Student: The target is the small subunit of nitrite reductase (NADH) from Actinomycetes, possibly one domain of it: MKITPGEGAVDWIRVCALDAVPRDGAVAVLVGDAQVTVVRLADDTLYAVSHRDPVSGANVMARGIVGSATVDGVEVPTITSPMFKQVYDLRDGRCLTDRGAVLATWEVRLHGGDVEIGPTRVGAGSATAADGPTDTEVATTS

The starting minibinder is: MRERMVEYLRRRLKKYGVEVSIEDDKVVLDKGGNVMRVPIRESAKQTIRNVLSRAYALGLIAEPLN

Predicted structure:
């Protein structure tokens, strides 16, 4: 329940066990009032992105297709919306198929077998961590 | 089942110079070093749709395939 200090200025929020996230798959969790999609690659690299697809407006990204694609000569991890085939770079949320769209991202880490998400959204307008002292809601999709 | 899916994809994508293989439960498309990977789902039809739509979206093929 309590967030353990593990990073300097960041109060990490435990959202689920690593084993709750399928490899090459994703689950939706809550971080404050934000729905966040946690993505786990085959090598256990983690990403956290908005569950809301900014192109469709639907909360669907956890049902998206985790994969990879070459961008500028480098293979990068991706998630594809199930709605309209938009492909997002998981590292920074940029849309590879619609230059005007950006998927919000969060800092994420594995800590003691648990997935933890930073309280502050990176590159997004709405503050989801501002309502989250360390004992706020924890959501796990089962 | 996977063999038929790969043969179908190879046939549909041959004109674009795209090689198709399976690796670690994923369909892999490779066009001259431009690689994309898509997990195989329960349905071959759904997997094919996912592969083709993403190949078009990422520019590996010049037109949507039905």
């Amino acid at each position: 329940m309590k967030i353990t200090p593990g990073e300097g200025a960041v109060d990490w929020i435990r959202v689920c066990a690593l084993d709750a996230v399928p490899r090459d798959g994703a689950v939706a969790v809550l971080v404050g009032d934000a729905q966040v999609t946690v993505v786990r690659l085959a090598d256990d690299t983690l990403y956290a992105v908005s569950h809301r697809d900014p192109v469709s407006g639907a909360n669907v990204m956890a049902r998206g297709i985790v994969g990879s694609a070459t961008v500028d000569g480098v293979e990068v991890p991706t998630i594809t919306s199930p709605m309209f085939k938009q492909v997002y770079d998981l590292r920074d949320g940029r849309c590879l198929t619609d230059r005007g769209a950006v998927l919000a991202t969060w800092e994420v880490r594995l800590h003691g077998g648990d997935v933890e998400i930073g309280p502050t959204r990176v590159g997004a307008g709405s503050a989801t961590a501002a309502d989250g002292p360390t004992d706020t809601e924890v959501a796990t999709t089962s | 089942m996977r063999e038929r899916m790969v043969e179908y994809l190879r046939r549909r994508l041959k004109k674009y110079g795209v090689e198709v293989s399976i690796e670690d439960d994923k369909v892999v498309l490779d066009k001259g070093g431009n690689v994309m990977r898509v997990p195989i789902r329960e349905s071959a039809k759904q997997t094919i749709r996912n592969v083709l739509s993403r190949a078009y979206a990422l520019g590996l093929i010049a037109e949507p395939l039905n």

All structures and outcomes here come from computed predictions, and none is confirmed by experiment.

What does G32D do in a loop of the binder?

Tutor: The starting design has no reliable placement on the target, so Gly32 has no contacts to describe. The replacement is predicted to improve binding and gives the new running best. Asp32 makes no consistent contact, which leaves the gain unexplained.

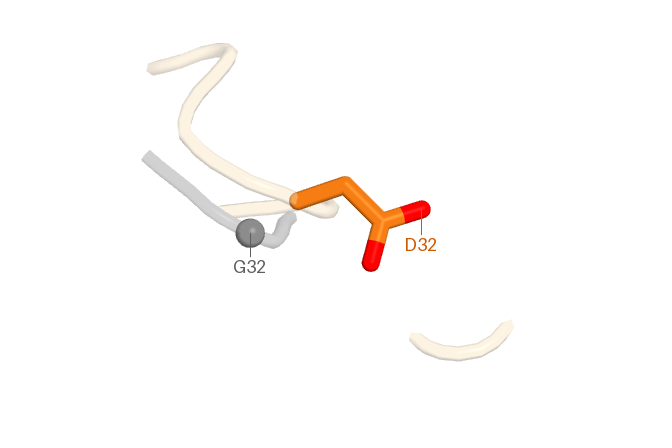
G32D, with no target residue near enough to draw; close-ups show the old side chain in gray, the new one in orange and target residues in blue. In every panel, a dashed line is a polar contact in that particular model; the discussion ignores those that don't recur across predictions.

Student: What about L29G in the binder's second strand?

Tutor: Leu29 has no lasting contact with the target. The variant is expected to be a far weaker binder and is dropped. It cannot be placed reliably, perhaps because glycine removes internal packing and loosens the binder's own sheet.

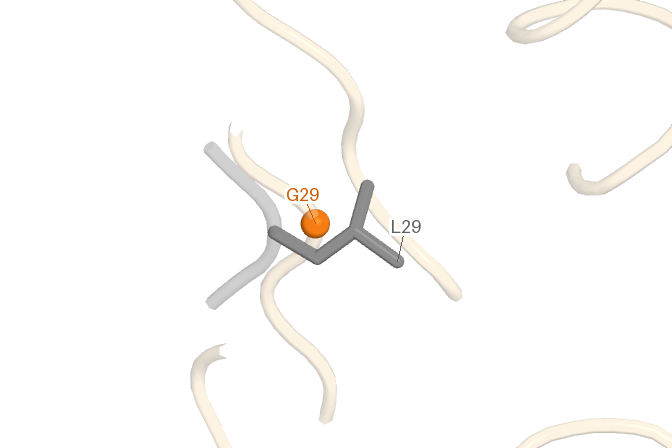
L29G, with no target residue close enough to show.

Student: And N34D/P64D?

Tutor: The binder's Asn34, in the third strand, grazes target Thr70, while Pro64 lies in a loop with no regular partner. The pair is superior by the score and is carried forward. Asp34 still only grazes Thr70 and Asp64 has no regular partner here, so the contacts do not show which replacement helps or why.

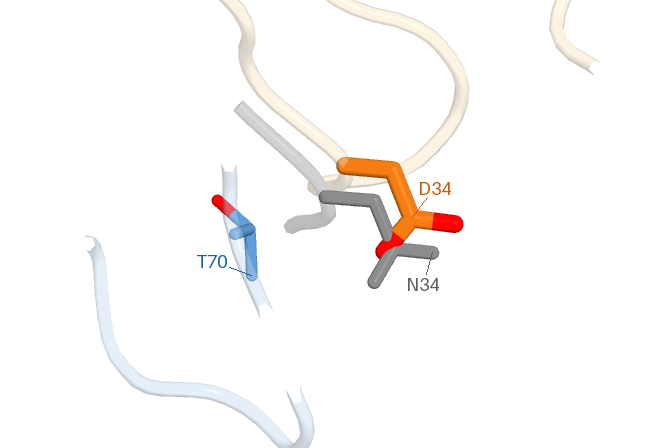
N34D beside target Thr70.

Student: How does K26I/D34L fare?

Tutor: Lys26, in the binder's second strand, forms a salt bridge with target Asp24, and Asp34 brushes target Thr70. This variant is predicted to bind far more weakly and is set aside. No dependable binding mode remains. Losing the charge pair is a plausible cause, though position 34 may contribute.

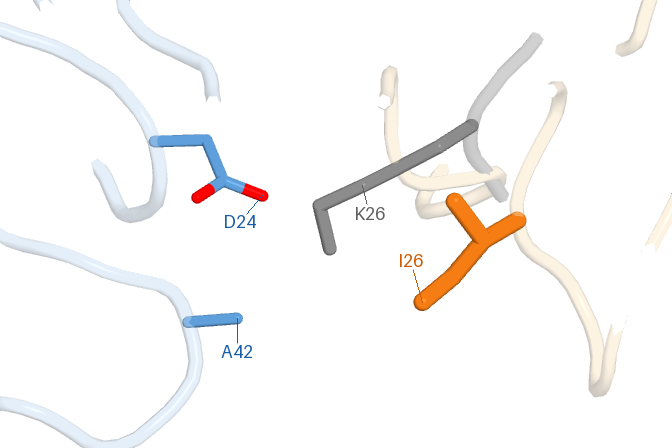
K26I with target Asp24 and Ala42.

Student: What happens with K26L alone?

Tutor: This replaces the same lysine that pairs with target Asp24 and leaves the binder's Asp34 intact. It is predicted to impair binding severely, so Lys26 stays. The placement again becomes uncertain. Neither leucine nor isoleucine can pair with a carboxylate, suggesting that the positive charge helps position the binder.

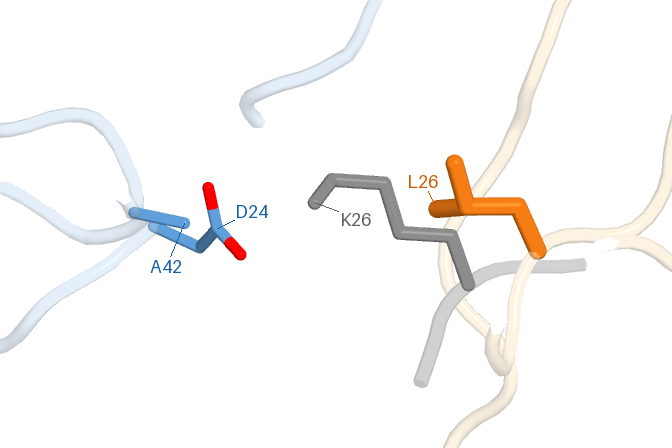
K26L with target Asp24 and Ala42.

Student: What comes of R37N/N50Q/R54W?

Tutor: In the binder's third strand, Arg37 makes a backbone-to-backbone hydrogen bond with target Ser68 and lies against Glu75, forming a salt bridge. In its second helix, Asn50 and Arg54 both rest on target Ile65. Arg54 also presses against target Thr80 and hydrogen bonds to Thr78, Thr80 and the Ser68 backbone.

The variant is far inferior by the score and is discarded. It has no trustworthy placement. The lost charge pair or the rigid bulk of tryptophan could be responsible, but the three effects cannot be separated.

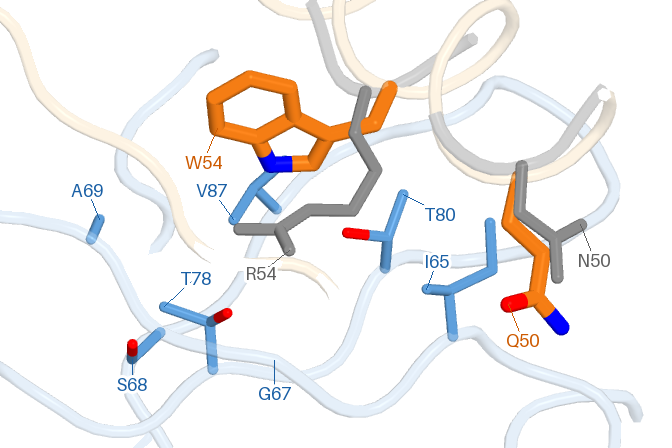
R54W and N50Q with target residues including Ile65, Ser68, Thr78 and Thr80.

Student: What about Y56R in that same helix?

Tutor: Tyr56 makes no persistent target contact. Arginine is predicted to impair binding, so tyrosine remains. Arg56 finds no partner either, and the contacts do not explain the decline.

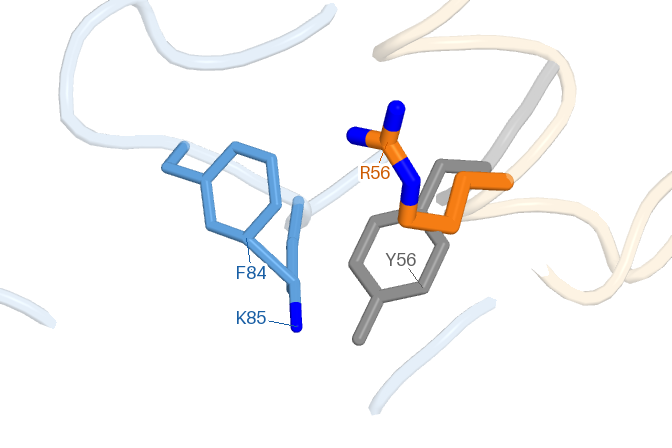
Y56R near target Phe84 and Lys85.

Student: And L58V, a little further along?

Tutor: The binder's Leu58 sits against target Val87. With valine, a much weaker binder is expected, and Leu58 is kept. The variant has no settled position on the target. Valine is shorter and less suited to helices, so it may fail to reach this hydrophobic spot or may unsettle the helix.

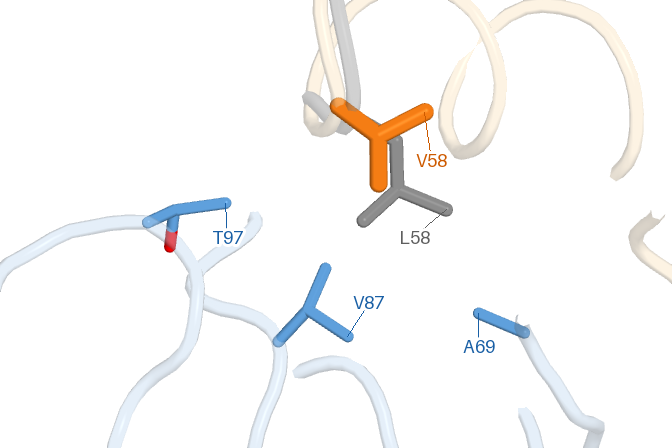
L58V with target Ala69, Val87 and Thr97.

Student: What does R54M do?

Tutor: It removes the arginine that lies on target Ile65 and Thr80 and hydrogen bonds to Ser68, Thr78 and Thr80. The variant is predicted to bind far more tightly and becomes the running best.

Met54 only lightly touches target Ile65, Ser68, Ala69, Thr78, Thr80 and Val87, while the binder's Val38 now settles against Ile65. A flexible, uncharged side chain may fit this partly hydrophobic surface without the cost of burying a charge, a cost that arginine's hydrogen bonds may not repay.

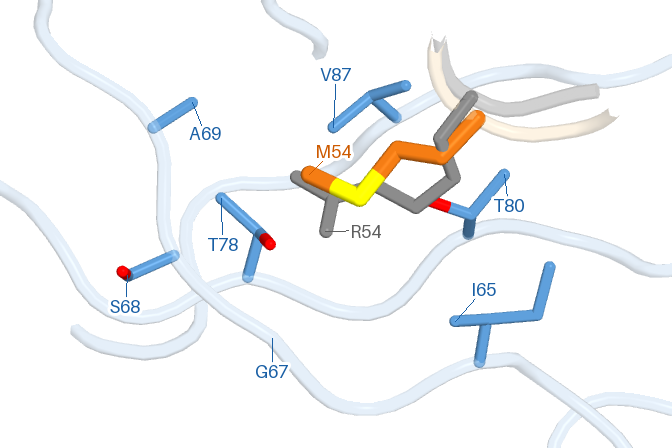
R54M with target residues including Ile65, Ser68, Thr78, Thr80 and Val87.

Student: How does R37E/R41M/L65Y compare?

Tutor: The binder's Arg37 still engages target Ser68 and Glu75. Of its two loop residues, Arg41 hydrogen bonds to the backbone of target Asp24, and Leu65 has no stable contact. Together the replacements are predicted to impair binding greatly, and none is kept.

Glu37 retains the backbone bond and adds another hydrogen bond to Ser68, but brings a negative charge close to Glu75. Met41 and Tyr65 have no stable contacts, and the salt bridge from Lys26 to target Asp24 disappears. Repulsion and the lost links to Asp24 could both contribute.

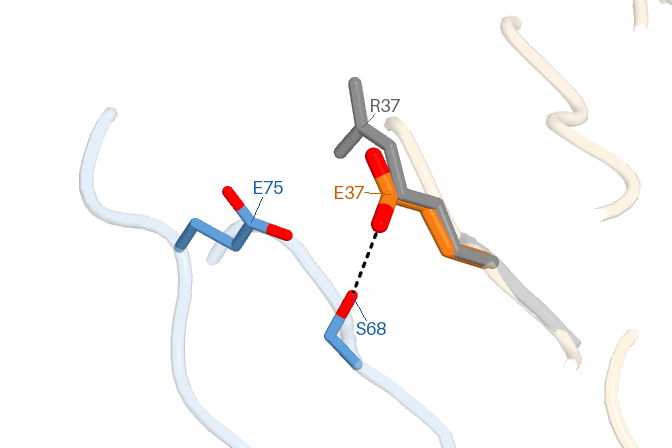
R37E with target Ser68 and Glu75.

Student: What about R41K by itself?

Tutor: Arg41 donates that hydrogen bond to the backbone of target Asp24. Predicted binding is essentially unchanged, and the running best keeps arginine. Lys41 makes the same bond, so either long, positive donor seems adequate.

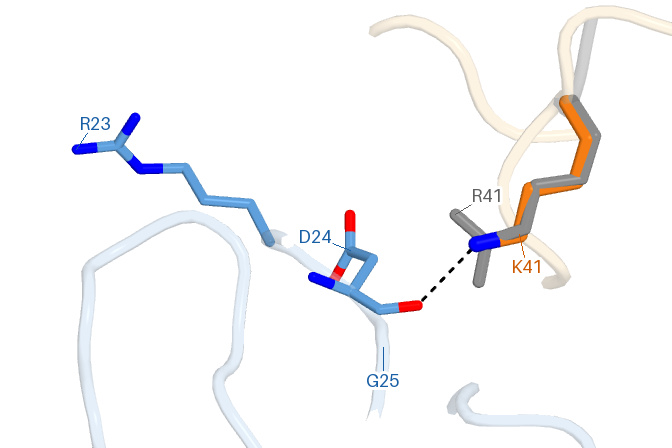
R41K with target Arg23, Asp24 and Gly25.

Student: And N50Y in the second helix?

Tutor: The binder's Asn50 rests against target Ile65. The tyrosine variant is inferior by the score and is not retained. Tyr50 also rests against Ile65, so the contacts offer no clear reason, though the site may suit a smaller side chain.

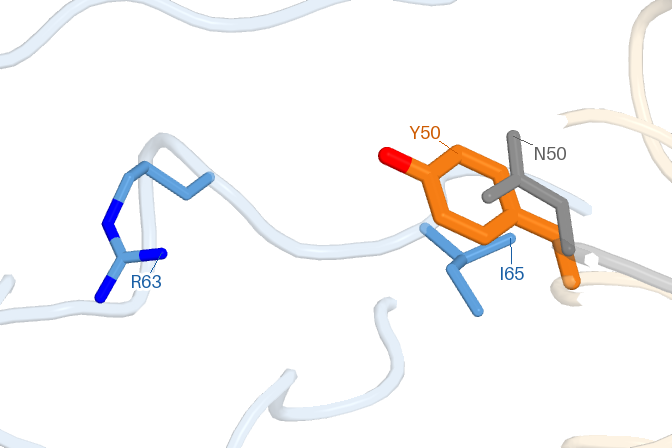
N50Y with target Arg63 and Ile65.

Student: What is the effect of Y16F/S53T/A62S?

Tutor: Tyr16 in the binder's first helix and Ala62 in a loop have no consistent target contacts, while Ser53 in the second helix leans on target Lys85. The variant is expected to be a stronger binder, and all three replacements enter the running best.

Thr53 meets target Ile65 as well as Lys85, whereas Phe16 and Ser62 gain no partners. Threonine's extra methyl group may improve the fit, but it cannot be credited on this variant alone.

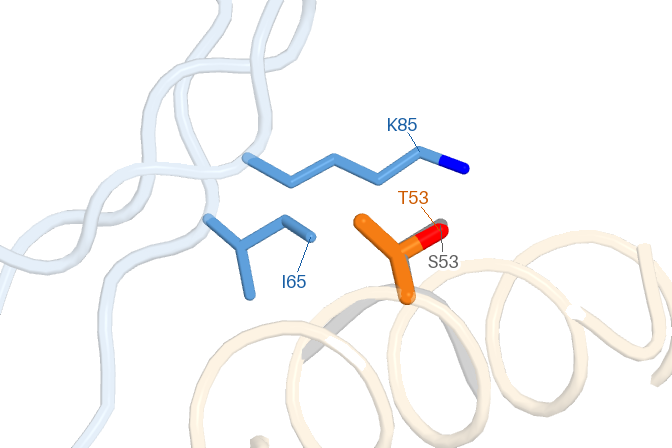
S53T with target Ile65 and Lys85.

Student: What does D64L change?

Tutor: In the running best, loop residue Asp64 now forms a salt bridge with target Lys85. The leucine variant is predicted to bind more weakly, so aspartate stays. Leu64 has no lasting contact. The lost bridge may play a part, or a greasy side chain may simply suit this loop poorly.

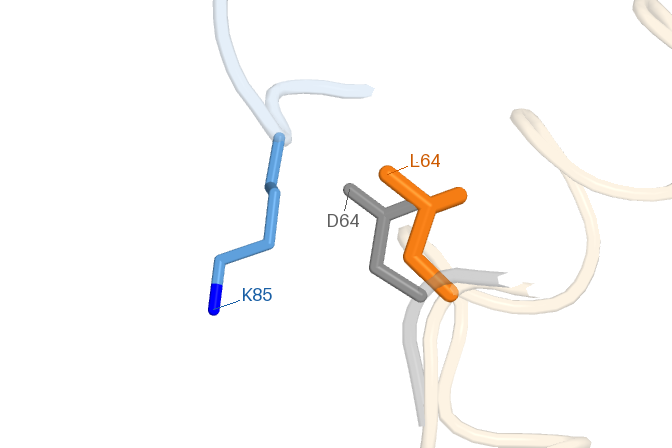
D64L with target Lys85.

Student: And T53S/D64N?

Tutor: The binder's Thr53 lies against target Ile65 and Lys85, and Asp64 pairs with that same lysine. The variant is about level by the score, leaving the running best as it is.

Ser53 only skims Ile65, and Asn64 has no regular contact. Neither the methyl group nor the salt bridge therefore looks essential, and leucine's drawback at position 64 may have more to do with its hydrophobicity.

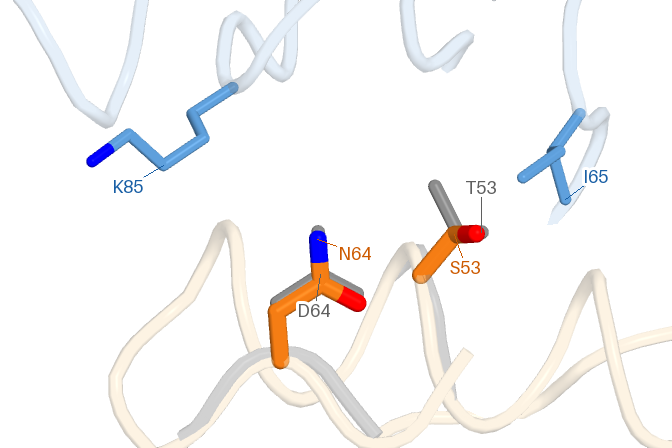
T53S and D64N with target Ile65 and Lys85.

Student: What about V38T in the third strand?

Tutor: The binder's Val38 nestles against target Ile65. Binding is expected to be much the same, and valine is retained.

Thr38 instead hydrogen bonds to the backbone of target Val66. Elsewhere, the binder's Met54 closes onto target Gly67 and Ser68, and its Leu58 onto target Ala69, while its Pro39 loses contact with Val66. These gains and losses may cancel.

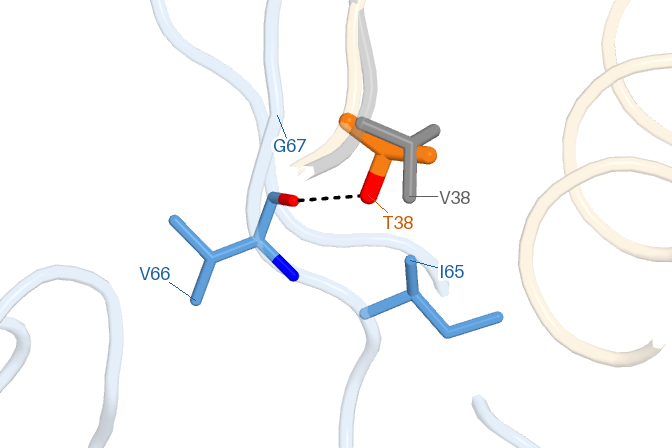
V38T with target Ile65, Val66 and Gly67.

Student: Which design is best overall?

Tutor: It carries Y16F/G32D/N34D/S53T/R54M/A62S/P64D. It is predicted to bind far more tightly than the start, and its interface is modelled with confidence.

Its sequence is: MRERMVEYLRRRLKKFGVEVSIEDDKVVLDKDGDVMRVPIRESAKQTIRNVLTMAYALGLISEDLN

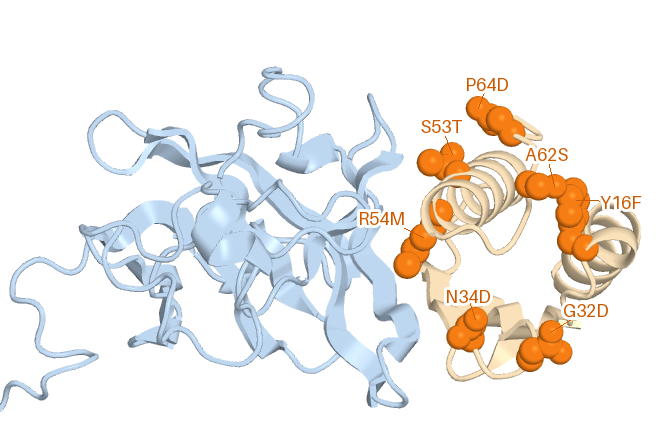
The whole final complex, with the target in pale blue, the binder in pale orange and side chains that differ from the start as orange spheres.

Student: So what does this target want from a binder?

Tutor: The predictions favor a binder strand that pairs with a target strand, through backbone bonds from Val35 to target Thr70 and from Arg37 to target Ser68. They also favor positive side chains facing the target's acids: Lys26 for Asp24 and, on less direct evidence, Arg37 for Glu75. Either arginine or lysine at binder position 41 can bond to the Asp24 backbone.

Around target Ile65 and Val87, they favor flexible, uncharged methionine at binder position 54, the full length of leucine at 58 and compact side chains at 38, 50 and 53. Position 64 seems to prefer a polar residue, which need not be charged.

The changes to avoid are hydrophobic residues at binder positions 26 and 64, glycine at 29, tyrosine at 50, arginine at 56, valine at 58 and probably a negative charge at 37.